User: What surface does this nanobody cover on its target, a DUF1902 domain-containing protein from Pseudomonadota?

Target: MLRIFYMDDCEWWIGDATEAEMIAAFQDEYGEREGMEDEVYALSDDLLDSTPFYYDENDLSLTRTFREQLALEDHNDPTPRLFAGTEW

Starting nanobody: QVQLVESGGGLVQPGGSLRLSCAASGFTMRYYVVSWVRQAPGEGFEWVSSIFADGTTYDGDSAKGRFTTSRDDAKNTLYLQMSNLQPEDTGVYYCATLVISRSRRGFASWGQGTQVTVSS

Modelled complex:
Amino acid sequence: MLRIFYMDDCEWWIGDATEAEMIAAFQDEYGEREGMEDEVYALSDDLLDSTPFYYDENDLSLTRTFREQLALEDHNDPTPRLFAGTEW
Amino acid sequence: QVQLVESGGGLVQPGGSLRLSCAASGFTMRYYVVSWVRQAPGEGFEWVSSIFADGTTYDGDSAKGRFTTSRDDAKNTLYLQMSNLQPEDTGVYYCATLVISRSRRGFASWGQGTQVTVSS
């Protein structure tokens, strides 16, 4: 079952994987980082239902919840991958 | 109309403490990911911390161990308690709602900022 994980620096990943597998994939993409197991968490139902996902870069009034966006993802692909983030 | 107003900045000596506030109007802050960011003169923005709807906070490297982020839902206000301030913490501190998307854009709304100056 696909889950959304907070990874680091306001970046969320999606995958049907353990926290360890999510961390390994993240570090494969961005390089090794210490202490990620203390920061990475699967999102709770409350956060899934309350966190806005901005789906139209040209209209910031257009959001859906993380749960609604999760329903639109490819549930046949278990691979850990980027779900959402923000740039500083 | 959405508005964020930062306050509580000032001049402090190294080792000092400050509490910053960010009052929101025109929207309910609890339903957004809200962040503290800062900018020193001539530098880019640095993420300080974020707070999520359930009150969970995530801290950037500069905040870990020294700064605490909290939210008072009744006052629609975000706080940053800063301790053991050093000259490198000098800058303008902003609160902002984050744009969270596949394209990874920055901020949807942010305030005018509040100046924090740490000098002997």

Reply: It covers the target's strand residues Y6, W12, Y54 and G85, helix residues L47 and F66, and the tail from T86 to W88, largely through CDR3. Numbering is sequential along each chain, without an antibody scheme. All structures and binding effects here are predictions from computer models, not measurements. Each variant is compared with the parent, the best design so far, and replaces it only by ranking better.

User: What happens with the nanobody substitutions F to I at position 52 and G to V at position 106?

Reply: The variant ranks worse. In the parent, F52 in CDR2 rests against target W12 and L47, and the G106 backbone hydrogen-bonds to target T86. The variant has no reliable modelled placement, so either the lost ring or a stiffer CDR3 could be responsible.

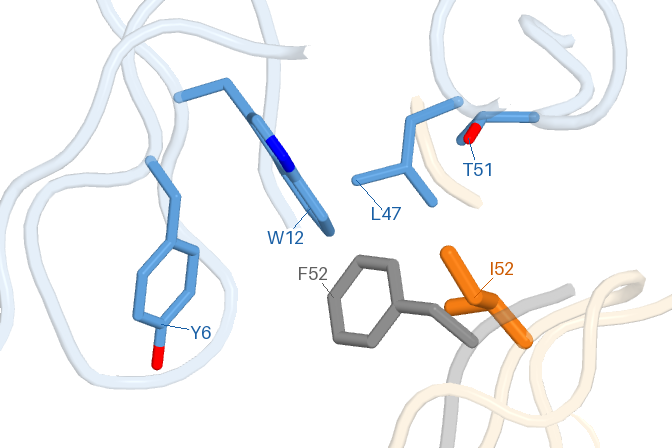
F to I at position 52 near target Y6, W12 and L47, with the old side chain gray, the new orange and target residues blue. Throughout, dashed lines are the polar contacts of just the one model drawn; the discussion ignores those that don't recur across predictions.

User: And I to V at position 100 with A to I at position 108, both in CDR3?

Reply: Predicted affinity falls. I100 nestles against target W12 and F66 and pairs its backbone with target Y54, while A108 only grazes target Y54 and L60. Valine may underfill its site or isoleucine crowd its own, but the new contacts are uncertain.

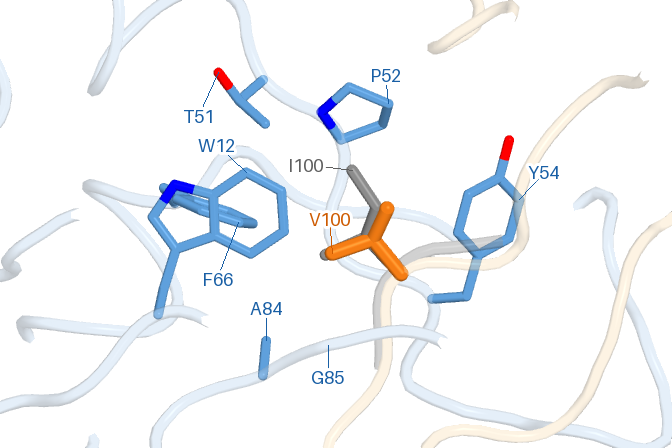
I to V at position 100, with target W12, Y54 and F66.

User: What about D to N at position 54 with I to S at position 100?

Reply: This is a far poorer predicted binder, with no dependable pose. Nanobody D54 lies against target L47 in the parent. Small, polar serine seems ill suited to the aromatic surroundings of I100, though the pairing leaves that unproven.

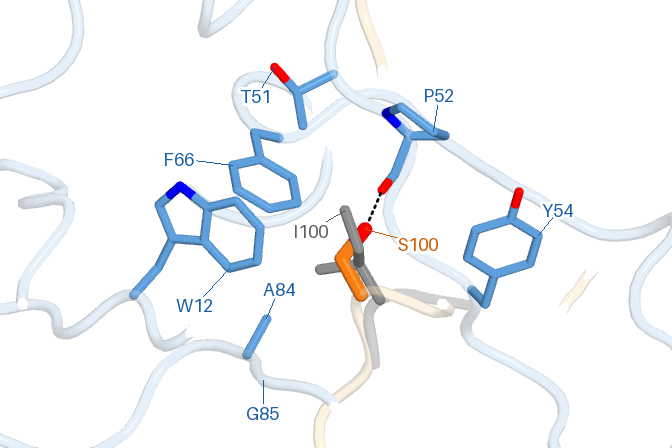
I to S at position 100 beside target W12, Y54 and F66.

User: R to Y at position 102 and R to L at position 104?

Reply: The pair is expected to reduce affinity greatly. These CDR3 arginines form salt bridges, R102 with target E73 and R104 with target E11. Neither replacement can offer that charge, a plausible cause, although the variant's arrangement is unresolved.

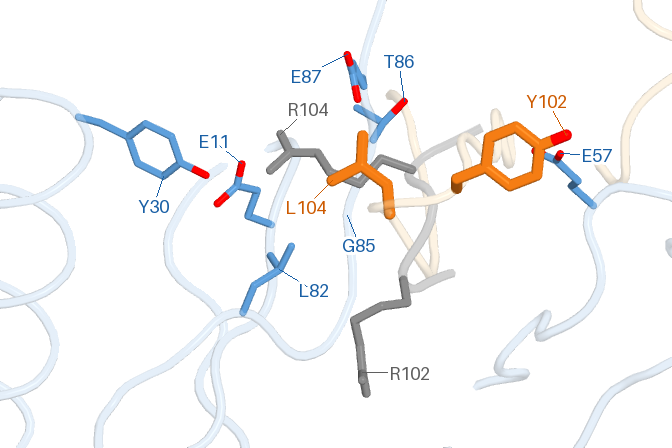
R to Y at position 102 and R to L at position 104, with target E11, T86 and E87.

User: How does S to V at position 101 fare alone?

Reply: It ranks far worse. S101 touches target Y54 and makes a backbone hydrogen bond with target G85. Valine branches close to the backbone and might disturb that pairing, but there is no trustworthy pose to check.

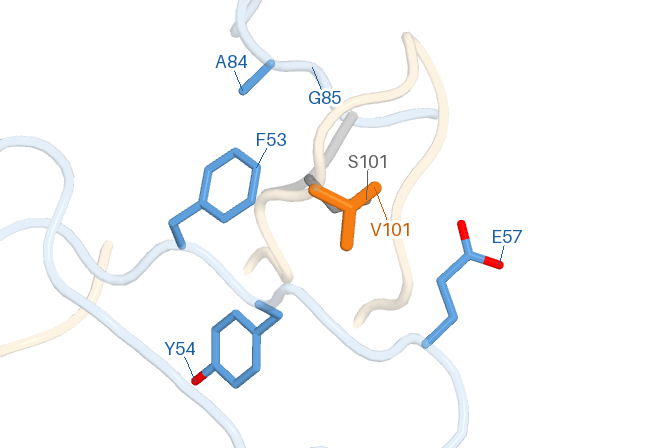
S to V at position 101 among target F53, Y54 and G85.

User: And R to G at position 105?

Reply: Predicted affinity is about unchanged, so the parent stays. Glycine gives up arginine's contacts with target E57, keeps the backbone bond to target T86 and adds one to target E87. Nanobody D61 also loses its salt bridge with target R33. The arginine side chain appears dispensable.

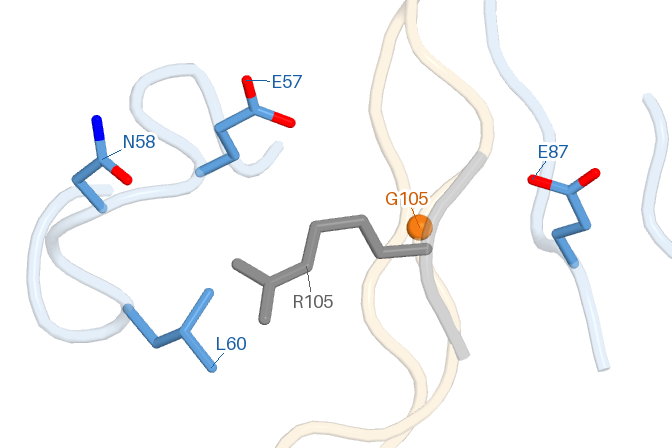
R to G at position 105 near target E57 and E87.

User: L to I at position 98?

Reply: It ranks level with the parent and is not kept. Both similarly sized hydrocarbons let this CDR3 position touch target C10, T86 and W88. Nanobody R104 gains contact with target L82, without evident benefit.

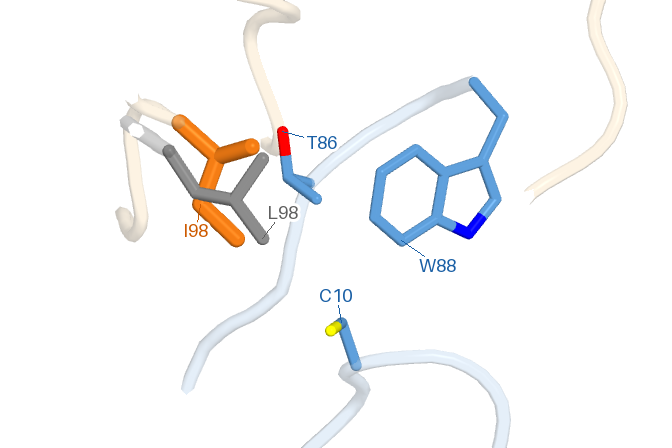
L to I at position 98 beside target C10, T86 and W88.

User: What does V to N at position 99 do?

Reply: The variant is predicted to bind worse. V99 sits against target Y54 and L60, with its backbone bonded to target T86. A polar amide probably suits those greasy neighbours less well, though its placement is uncertain.

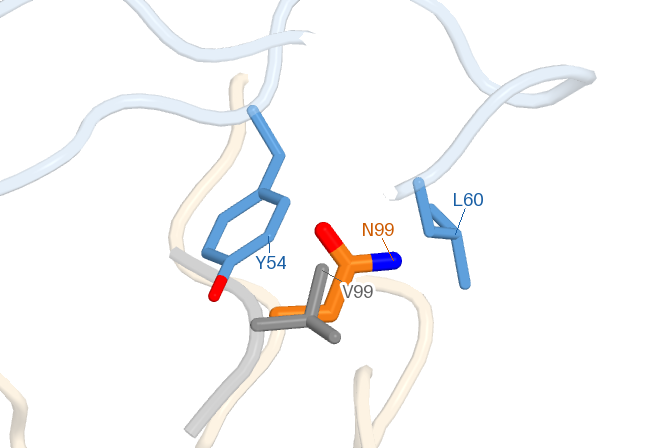
V to N at position 99, with target Y54 and L60.

User: L to A at position 98 together with I to P at position 100?

Reply: That ranks worse and yields no convincing pose. Alanine shortens the side chain facing target T86 and W88. Proline lacks a backbone NH and could upset the pairing with target Y54. Either might contribute.

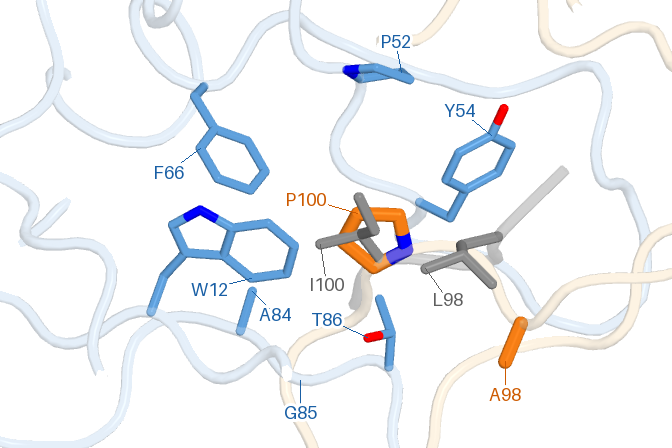
L to A at position 98 and I to P at position 100, with target W12, Y54 and T86.

User: F to W at position 52 with S to T at position 101?

Reply: Predicted affinity falls sharply, and the binding geometry is unclear. Tryptophan enlarges the ring facing target W12 and L47. Threonine branches like valine, so it may be awkward near target G85, but the effects cannot be separated.

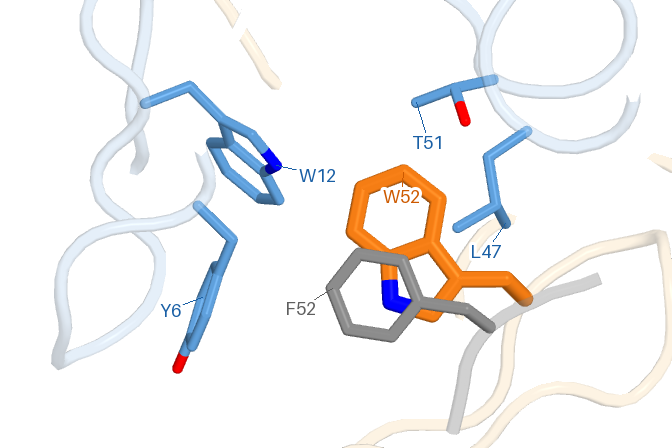
F to W at position 52 near target Y6, W12 and L47.

User: L to K at position 98 and R to S at position 102?

Reply: These make a much poorer predicted binder, without a credible pose. Lysine brings charge to where leucine meets target C10 and W88, and serine cannot form the salt bridge to target E73. Both are possible costs.

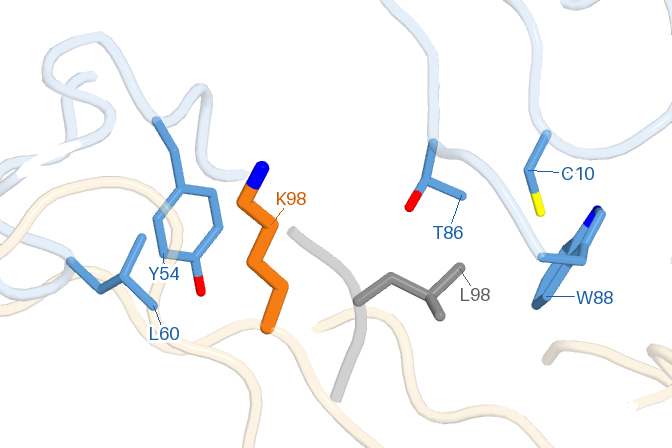
L to K at position 98, overlaid on the parent's pose, with target C10, T86 and W88.

User: What about S to M at position 50, in CDR2?

Reply: It is predicted to bind better and becomes the parent. Serine only brushes target C10, whereas methionine reaches target Y6, C10 and W12. Its long, nonpolar chain apparently fills spare room, outweighing the contact that nanobody L98 loses with C10.

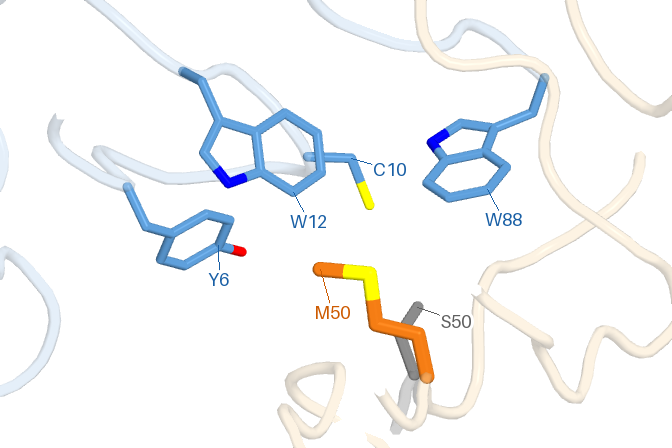
S to M at position 50 among target Y6, C10 and W12.

User: On that parent, F to W at position 52 with T to K at position 57?

Reply: The variant ranks worse. Tryptophan keeps target W12 and L47 and adds Y41, while CDR2 position 57 makes no lasting contact either way. However, nanobody M50 loses target W12, nanobody Y58 loses its hydrogen bond and packing with target Y41, and nanobody D54 nears the like-charged target D46. These shifts may explain the decline.

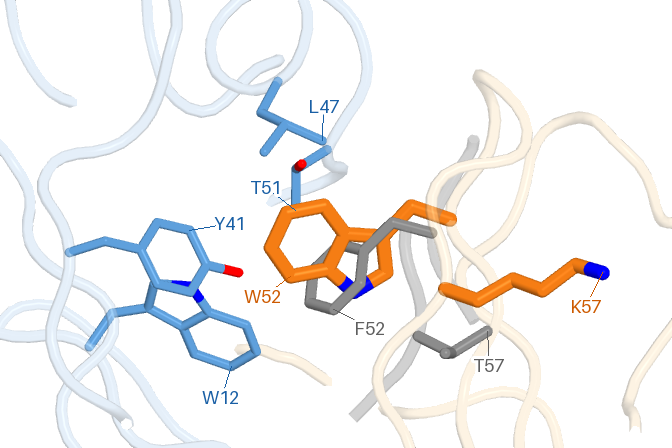
F to W at position 52 and T to K at position 57, with target W12, Y41 and L47.

User: L to N at position 98 and S to D at position 101?

Reply: Together they are expected to enhance affinity greatly, and both carry forward. Asparagine trades leucine's packing against target T86 and W88 for a hydrogen bond to T86. Aspartate keeps the backbone bond to target G85 and touches target F53 instead of Y54. Nanobody Y31, in CDR1, gains a hydrogen bond to target D46 and packs against it and target S50. Meanwhile nanobody M50 loses target Y6 and W12, and nanobody W47 loses target C10. The interface seems to resettle, and neither substitution can take sole credit.

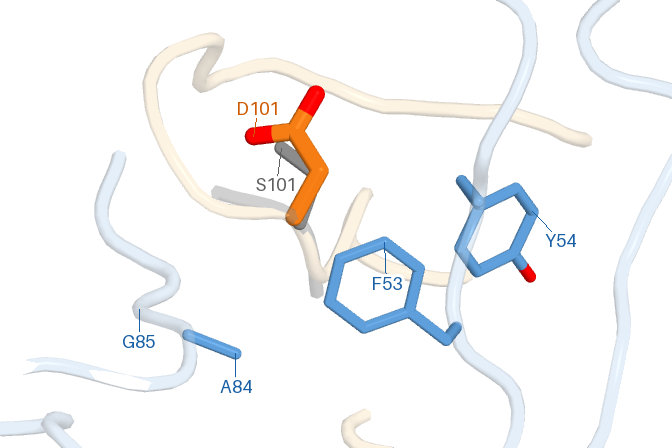
S to D at position 101 beside target F53, Y54 and G85.

User: From there, F to W at position 52 with N to E at position 98?

Reply: The variant ranks far worse and cannot be placed reliably. F52 now fits against target Y6, C10, W12 and T86, where a larger ring might be cramped. Glutamate could also disrupt the hydrogen bond from position 98 to T86.

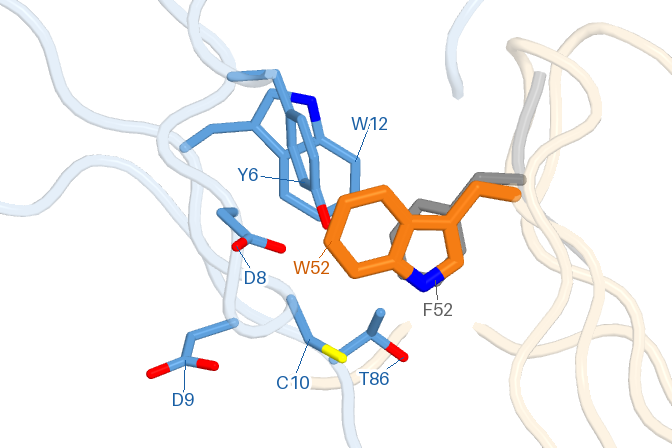
F to W at position 52, overlaid on the parent's pose, with target Y6, C10, W12 and T86.

User: And T to K at position 57 by itself?

Reply: Predicted affinity falls steeply, with no settled pose. T57 has no persistent contact with the target, so the contacts do not explain this.

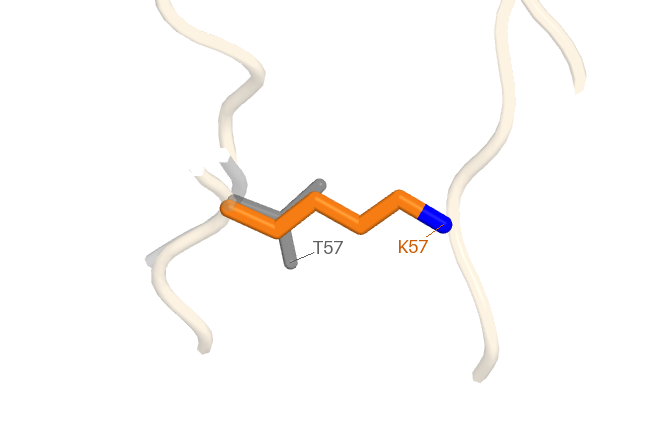
T to K at position 57, overlaid on the parent's pose, with no target residue close enough to draw.

User: F to W at position 52 with R to S at position 102?

Reply: This is predicted to bind far worse. Besides enlarging the ring near target W12, it removes the arginine that bonds to target E73 and the backbone of F83. With the new geometry uncertain, either could be the cause.

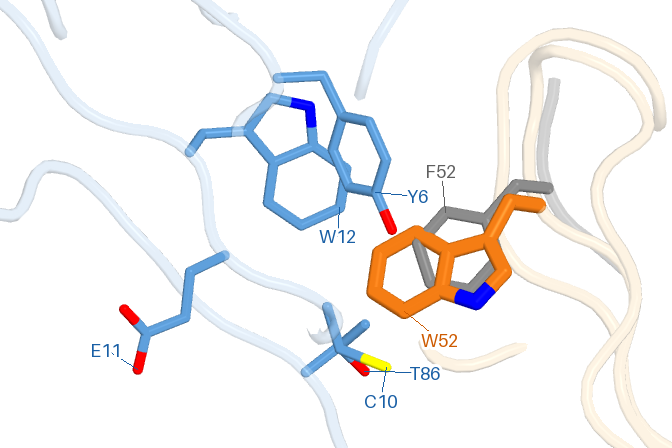
F to W at position 52, overlaid on the parent's pose, near target Y6, W12 and T86.

User: N to E at position 98 alone?

Reply: It ranks far worse, so it needs no accompanying tryptophan to do harm. No reliable pose emerges, but glutamate is longer, charged and lacks asparagine's donor group, which may spoil the bond to target T86.

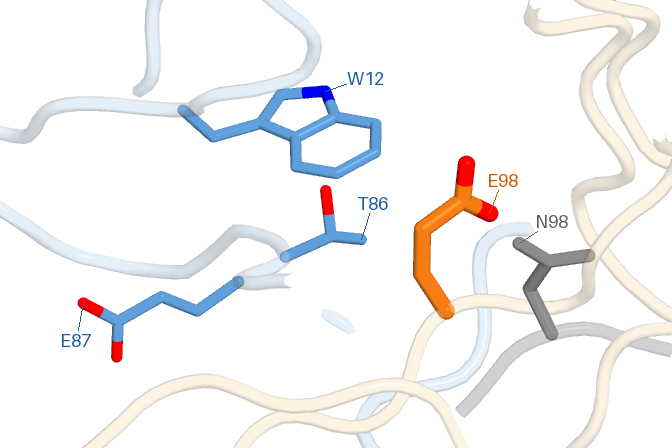
N to E at position 98, with target W12, T86 and E87.

User: Which design is best overall?

Reply: The one with S to M at position 50, L to N at position 98 and S to D at position 101. It ranks far better than the start, and its modelled interface is confident.

Final nanobody: QVQLVESGGGLVQPGGSLRLSCAASGFTMRYYVVSWVRQAPGEGFEWVSMIFADGTTYDGDSAKGRFTTSRDDAKNTLYLQMSNLQPEDTGVYYCATNVIDRSRRGFASWGQGTQVTVSS

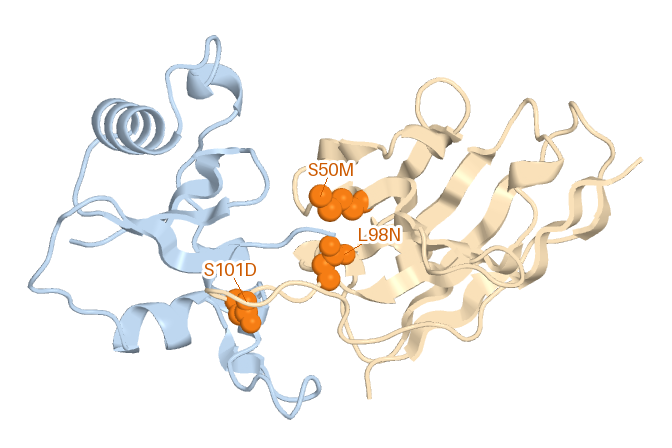
The final complex, with the target pale blue, the nanobody pale orange and the substituted side chains as orange spheres.

User: So what does this target want from a binder?

Reply: The predictions favor a CDR3 whose backbone bonds to target Y54, G85 and T86. Nonpolar V99 and I100 cover target Y54, L60, W12 and F66, and positively charged R102 meets target E73. Neutral, polar N98 paired with D101 ranks best. Outside CDR3, they favor nanobody M50 and F52 around target C10 and W12, with nanobody Y31 reaching target D46.

Substitutions to avoid are valine at 101, asparagine at 99, glutamate at 98 and lysine at 57. Replacing F52, I100 or R102 also looks unfavorable, though that evidence comes only from paired substitutions.